# Side-chain chemistry at a minibinder interface with a STAS/SEC14 domain protein

A helical surface that mixes exposed hydrocarbon with charged side chains poses a double problem: a binder has to cover the nonpolar patches while leaving polar groups either paired or in water. The site examined here, on a STAS/SEC14 domain-containing protein from Rhodospirillales, was of this kind.

Target sequence: MGISWKIHKAENLVSFSVFGQSSLLETVDALRDLATAPDFRSGMRRLYVCDDDLTAAPGLDSTQGAFVDVLGFQIAKMFDHPATAALVYRRDNTVAADRFANTARVCDEIYARDGKGPMDRKVFEDIEDAVAWLNLPPGFRPL

Starting minibinder, 77 residues: DDDDDEKKKRENQEKLMKEIAYAIDDARAAWDSEDIDDVLRKLKGALIKIFKKFGLFTDDLDDIIDFFKDIFKKAKK

Computed backbone of the complex, before any changes:
Amino acid sequence: MGISWKIHKAENLVSFSVFGQSSLLETVDALRDLATAPDFRSGMRRLYVCDDDLTAAPGLDSTQGAFVDVLGFQIAKMFDHPATAALVYRRDNTVAADRFANTARVCDEIYARDGKGPMDRKVFEDIEDAVAWLNLPPGFRPL
Amino acid sequence: DDDDDEKKKRENQEKLMKEIAYAIDDARAAWDSEDIDDVLRKLKGALIKIFKKFGLFTDDLDDIIDFFKDIFKKAKK
């Protein structure tokens, strides 16, 4: 699983493109670059947009993907909790749905170890619905 | 049964994520009170054990430890 990101400073938002073709080290480097970026701030909202071929990608196996997810949770816990996250994936991407459900359970448990509440998450099939939920103007281009 | 295989895979992934997260938490907690090189060495040893237990093999572990060094230095909490 690969990740690229864009910081929207004025909107207090980080958008993520989640795709399948990436190495573990490339993904770790992308997360390091985000966490150390000058414009990255505590409390930024997050928008994840998953590619349709996320789970078919040969770049990371499911075990490596789980490791990457934990890195993302730990960064969020250190820098931007409480966090609001919109997740966008197509309705027929059941593997993405199962993965996000599994990671949500673990993420909330990890947050609770620091006395932090669960992430405020919502799932959408359409990126424009996520944009609206985040109170962003119609036609905002997060990626 | 395919359902049993998927359930076991999901449980294995959740266990892996928790073990990694707890190892990271332990390193964070020790960062300010222990020698930094000892903290990173302990984290590396824990990750090696976890990776072997869950079948995750990578030559990139030193780069991953450098990632944690950078992140812990930048974090305020």

Binder helix 1 initially ran across target Thr63, Val70, Gln74 and Val106, while helix 3 lay against target Val28, Arg32, Leu71 and Met78. Each candidate carried one or more swaps in the parent sequence, meaning the best binder design at that point. All structures and changes in binding described here were computed, and none was measured.

## Candidate 1

With p.Glu14Ser/p.Phe67Trp/p.Asp70Gln, predicted affinity fell sharply. In the parent sequence, Glu14 and Asp70 had formed salt bridges with target Arg105 and Arg32, respectively, and binder Phe67 had nestled among target Val28, Leu31, Arg32, Leu71 and Ile75. The candidate could not be placed reliably on the target. Losing two charge pairs and enlarging the ring were both plausible causes.

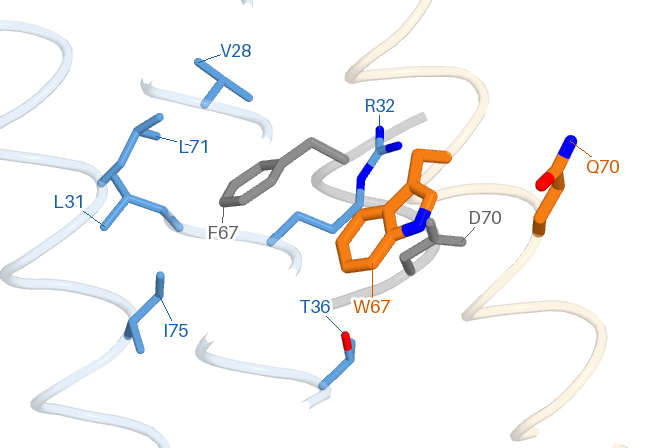
The p.Phe67Trp/p.Asp70Gln swaps overlaid on the parent pose, with old side chains gray, new ones orange, and target residues including Val28, Arg32 and Leu71 blue. Each close-up shows one of several predicted models, with close polar atoms joined by dashes; the description keeps to bonds found in a majority of the models.

## Candidate 2

The single swap p.Asp70Lys was predicted to diminish binding greatly. It put a positive charge on helix 3 where a carboxylate had paired with target Arg32. No dependable model of the complex emerged, but turning attraction into repulsion was the likely explanation.

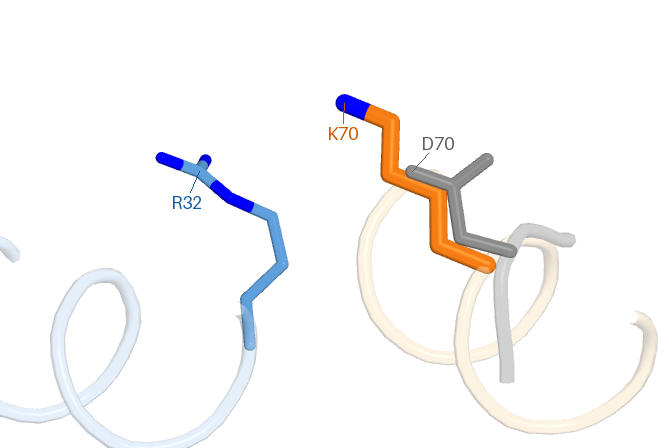
The p.Asp70Lys swap beside target Arg32.

## Candidate 3

Computed binding went down steeply with p.Asp25Ser. On binder helix 1, Asp25 had hydrogen-bonded to target Gln74 and formed salt bridges with target Lys77 and Arg113. The candidate's position was uncertain, but a short, neutral serine probably could not sustain that network, whatever repulsion it relieved with nearby target Asp114.

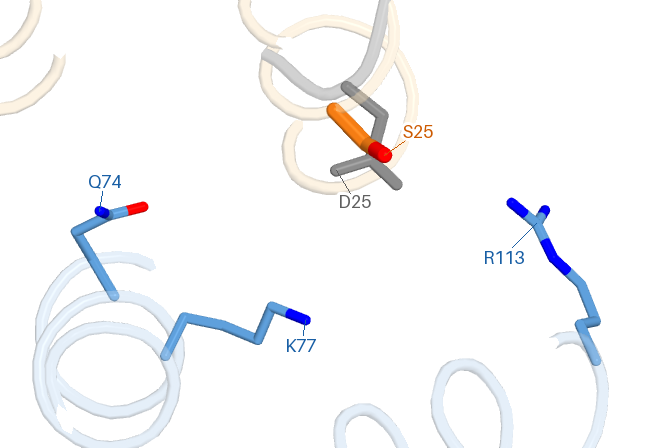
The p.Asp25Ser swap with target Gln74, Lys77 and Arg113.

## Candidate 4

The predicted effect of p.Ile24Glu/p.Phe51Met/p.Asp63Gly was strongly negative. Binder Ile24 had rested against target Gln74, binder Phe51 against target Phe67, and binder Asp63 against target Leu25, with a backbone hydrogen bond to target Arg32. No clear binding arrangement remained. A new interfacial charge, a lost ring or a helix-loosening glycine could each have contributed.

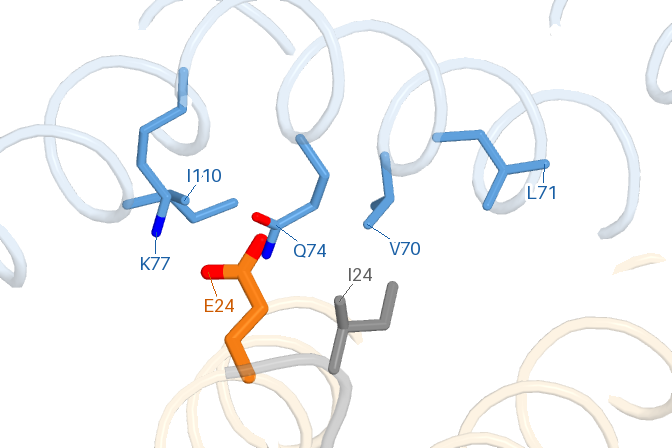
The p.Ile24Glu swap overlaid on the parent pose near target Val70, Leu71 and Gln74.

## Candidate 5

With p.Gln13Leu/p.Met17Gln, predicted affinity rose. On binder helix 1, Gln13 had touched only target Ala66, whereas leucine also reached target Ser62 and Thr63. Binder Gln17 gave up methionine's contact with target Phe73 but stayed against target Ala66, Val70 and Val106, adding hydrogen bonds to target Thr103 and the Ala66 backbone. Wider packing, a well-paired amide or both may have helped. This candidate became the parent sequence.

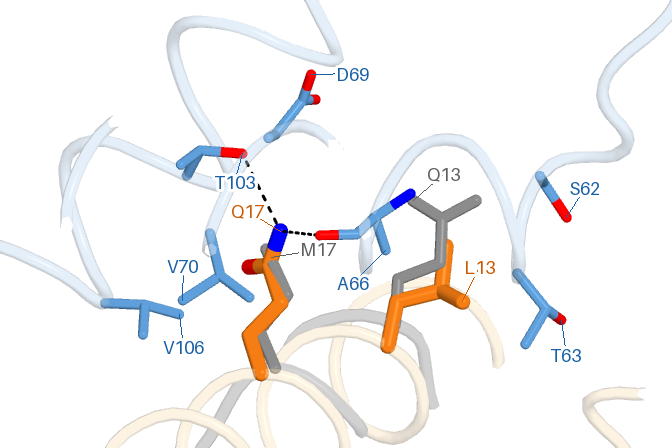
The p.Gln13Leu/p.Met17Gln swaps with target Ser62, Thr63, Ala66 and Thr103.

## Candidate 6

The p.Ala21Arg/p.Phe67Met candidate was predicted to bind far more weakly. Binder Ala21 had sat close against target Gln74 and Ile110, where arginine may have lacked room. Methionine, meanwhile, replaced a rigid ring with a flexible chain at the patch around target Leu31. With no trustworthy structure, neither explanation could be preferred.

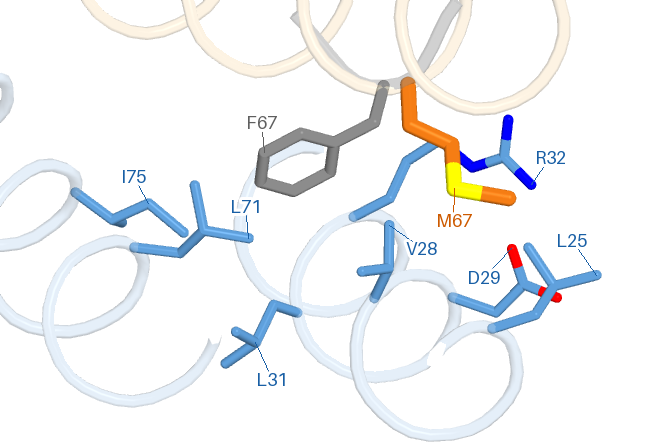
The p.Phe67Met swap overlaid on the parent pose among target Val28, Leu31, Leu71 and Ile75.

## Candidate 7

For p.Glu14Arg/p.Phe54Arg/p.Phe72Leu, computed binding went down by a wide margin. Binder Glu14 had paired with target Arg105, so arginine there would be expected to repel. Binder Phe54 had only grazed target Thr63, and binder Phe72 had leaned on target Met78. Removing these rings might also have disturbed the binder's fold, but the modelled complex was too uncertain to tell.

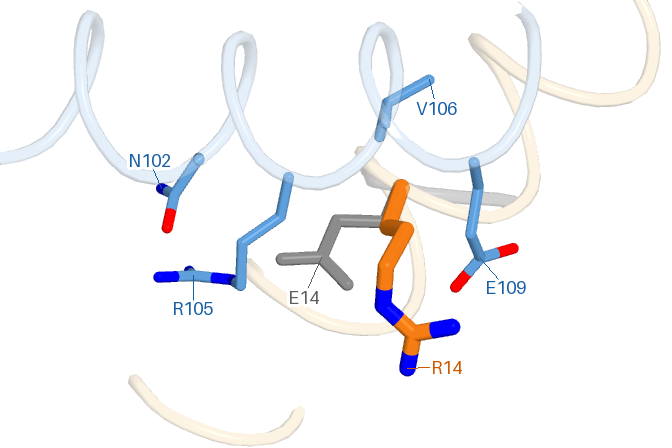
The p.Glu14Arg swap overlaid on the parent pose near target Asn102, Arg105 and Val106.

## Candidate 8

The pair p.Gln17Ile/p.Phe67Asp had a large negative predicted effect. Isoleucine could not reproduce the hydrogen bonds from binder Gln17 to target Ala66 and Thr103, and aspartate brought charge to a position facing target Val28, Leu31 and Ile75. Burying a carboxylate is usually costly, although no reliable placement was available to support that reading.

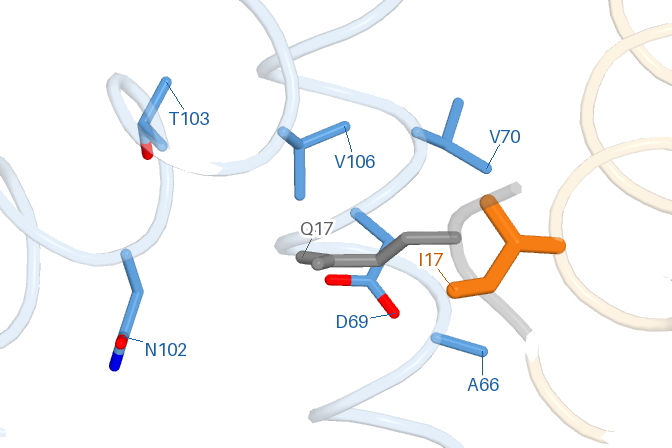
The p.Gln17Ile swap with target Ala66, Val70, Thr103 and Val106.

## Candidate 9

Predicted affinity fell heavily with p.Ile71Val/p.Phe72Tyr/p.Ala75Ile. On binder helix 3, Val71 lost isoleucine's contact with target Ala35 and met target Phe79, while Tyr72 no longer held target Met78. Binder Ile75 touched both Met78 and Phe79 of the target. Among other losses, binder Phe67 parted from target Leu71, suggesting that redistributed bulk had altered how the helix sat.

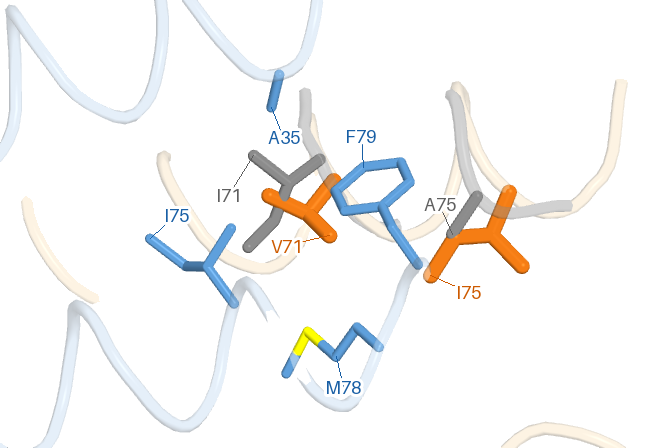
The p.Ile71Val/p.Ala75Ile swaps with target Ala35, Ile75, Met78 and Phe79.

## Candidate 10

The swap p.Lys74Arg was predicted to boost binding. Near the end of binder helix 3, lysine had touched target Phe79 and hydrogen-bonded to the backbone of target Ala37. Arginine kept both interactions, lay against target Thr36 and added bonds to the backbones of target Thr36 and Phe40. Its branched guanidinium group probably suited the carbonyls exposed where the target helix gave way to a loop. The swap was carried forward.

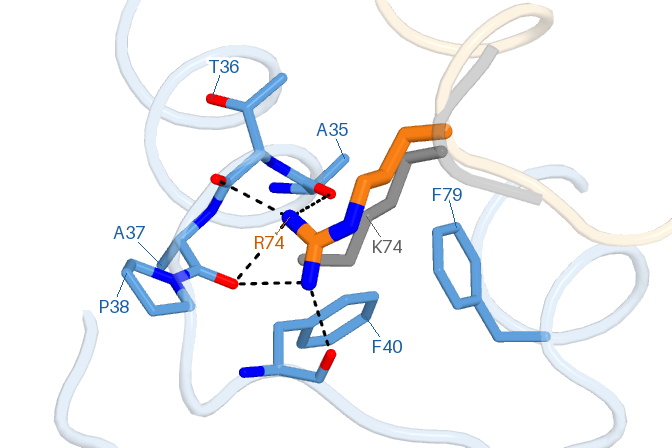
The p.Lys74Arg swap with target Thr36, Ala37, Phe40 and Phe79.

## Candidate 11

With p.Leu16Asn/p.Asp60Asn/p.Phe68Tyr, the design was predicted to bind much more weakly. Binder Leu16, Asp60 and Phe68 had contacted target Thr63, Leu25 and Leu71, respectively. The candidate had no well-defined docking geometry. Added polarity at binder positions 16 and 68 may have spoiled nonpolar packing, though no swap was tested alone.

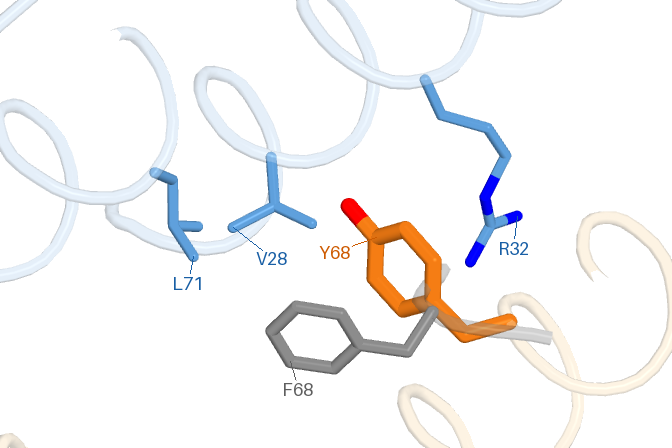
The p.Phe68Tyr swap overlaid on the parent pose near target Val28, Arg32 and Leu71.

## Candidate 12

Computed binding went far down with p.Lys8Thr/p.Glu14Gln. Binder position 8 made no persistent target contact before or after. Binder Gln14 still touched target Arg105 but lost glutamate's salt bridge and its packing against target Asn102 and Val106. The binder loop at Leu56 and Phe57 also let go of target Gln64. The missing charge pair was the more direct explanation, although threonine might have destabilized helix 1.

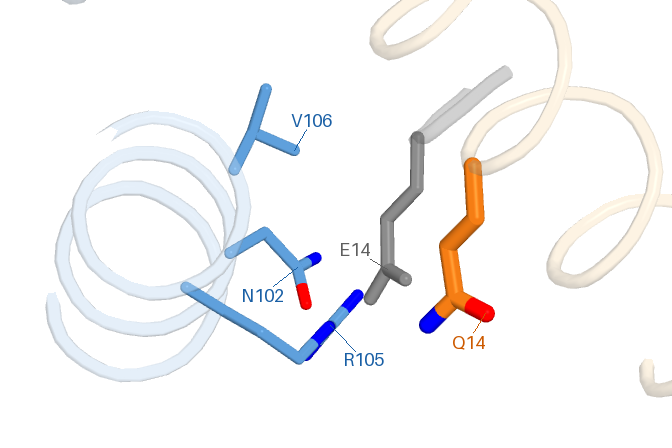
The p.Glu14Gln swap with target Asn102, Arg105 and Val106.

## Candidate 13

The predicted effect of p.Leu16Phe/p.Ile20Val/p.Arg28Tyr was positive. Along binder helix 1, Phe16 extended leucine's contact with target Thr63 to target Ala66 and Phe67, while the smaller Val20 still met target Phe67 and Val70. Binder Tyr28 settled against target Met78, which arginine had scarcely reached. Broader aromatic coverage plausibly helped, but the contributions could not be separated. All three swaps entered the parent sequence.

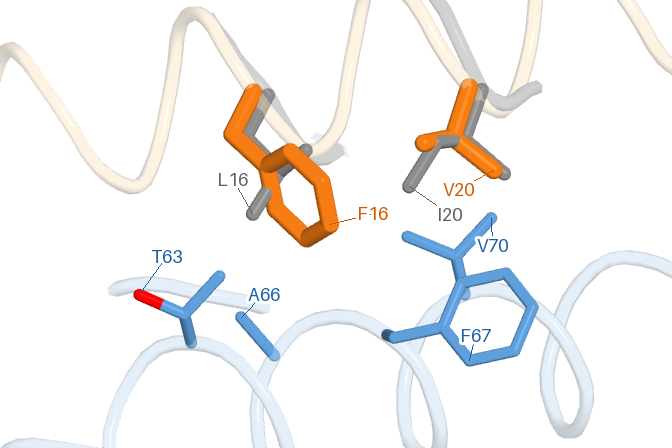
The p.Leu16Phe/p.Ile20Val swaps with target Thr63, Ala66, Phe67 and Val70.

## Candidate 14

Predicted affinity fell with p.Tyr22Phe/p.Asp63Met/p.Arg74Phe. Each swap cost hydrogen bonding: binder position 22 lost its bond to target Glu109, position 63 its backbone bond with target Arg32, and position 74 its bonds to the backbones of target Ala35, Thr36, Ala37 and Phe40. All three new side chains still touched the target, but nonpolar contact apparently did not compensate.

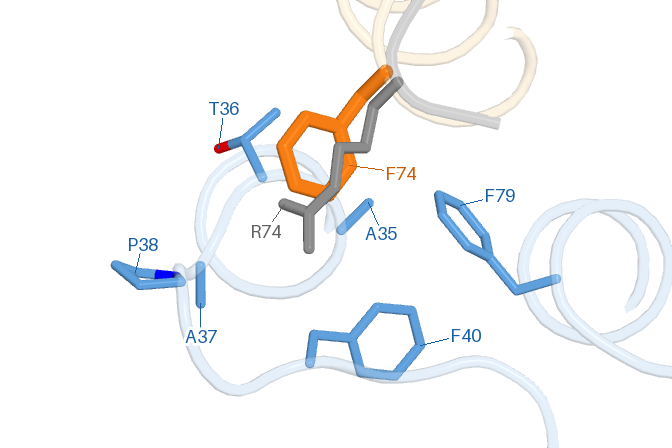
The p.Arg74Phe swap with target Ala35, Thr36, Ala37 and Phe40.

## Candidate 15

The combination p.Ala21Ser/p.Ile24Leu/p.Phe72Trp was predicted to diminish binding severely. Binder Ser21 lost alanine's contact with target Phe73 and its backbone hydrogen bond with target Gln74. Binder Leu24 stayed against that glutamine, and binder Trp72 left target Met78 to bond with it. Binder Asp25 and Gln17 also lost their bonds to target Gln74 and Thr103, respectively. Crowding around target Gln74 may have displaced helix 1.

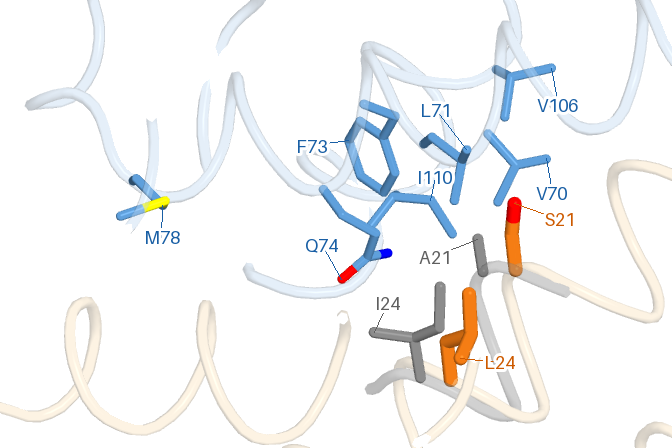
The p.Ala21Ser/p.Ile24Leu swaps with target Phe73, Gln74 and Ile110.

## Candidate 16

With p.Phe67Trp alone, computed binding went down. The indole kept all of phenylalanine's partners and added a hydrogen bond to the backbone of target Val28. One helical turn away, however, binder Asp63 lost its interactions with target Leu25 and Arg32. The larger ring seemed to fit at its neighbour's expense.

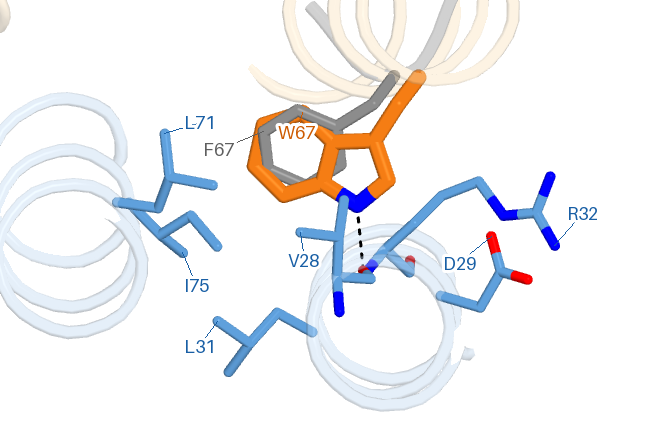
The p.Phe67Trp swap among target Val28, Leu31, Arg32, Leu71 and Ile75.

## Candidate 17

The p.Ile71Phe candidate was predicted to bind more weakly. Binder Ile71 had touched only target Ala35, and phenylalanine additionally reached target Ile75, Met78 and Phe79. Yet binder Gln17 lost its bond to target Thr103, and binder Ala21 and Leu56 separated from target Phe73 and Phe67, respectively. Extra bulk on helix 3 may have shifted the rest of the interface.

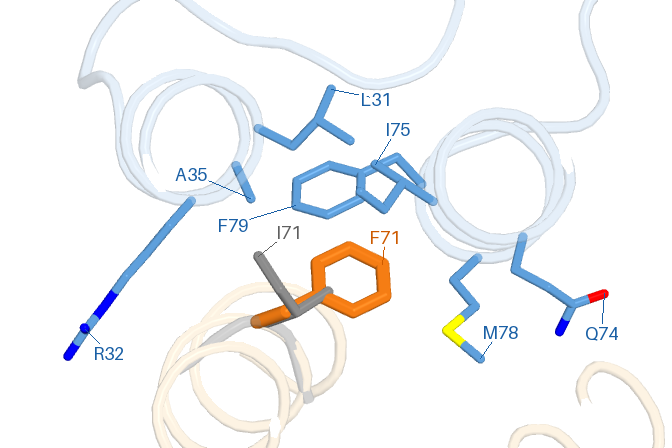
The p.Ile71Phe swap with target Ala35, Ile75, Met78 and Phe79.

## The resulting design and the target's preferences

The best design was candidate 13, which had accumulated p.Gln13Leu/p.Leu16Phe/p.Met17Gln/p.Ile20Val/p.Arg28Tyr/p.Lys74Arg. It was predicted to bind far more tightly than the starting design, through a confidently modelled interface.

Final sequence: DDDDDEKKKRENLEKFQKEVAYAIDDAYAAWDSEDIDDVLRKLKGALIKIFKKFGLFTDDLDDIIDFFKDIFKRAKK

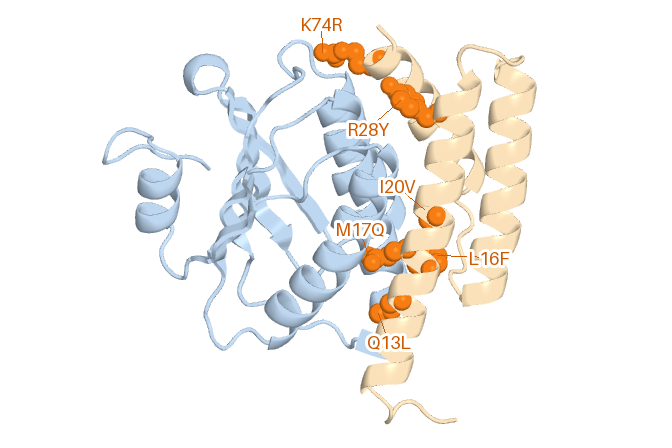
The whole final complex, with the target pale blue, the binder pale orange and side chains that differ from the start as orange spheres.

On binder helix 1, the predictions favored nonpolar or aromatic side chains at positions 13, 16, 20 and 28 and a hydrogen-bonding glutamine at 17, although these arrived in groups. They also favored keeping Asp25 opposite target Lys77 and Arg113 and, on evidence from combined swaps, a small Ala21 and an acidic Glu14 opposite target Arg105.

On binder helix 3, single swaps supported Phe67 in the hydrophobic patch, Asp70 against target Arg32, a medium-sized aliphatic Ile71, and Arg74 donating hydrogen bonds to the target backbone. The predictions disfavored neutralizing or reversing the binder's salt-bridging acids, trading its hydrogen-bonding groups for hydrocarbon, and enlarging positions 67 or 71, even when the larger side chain gained contacts of its own.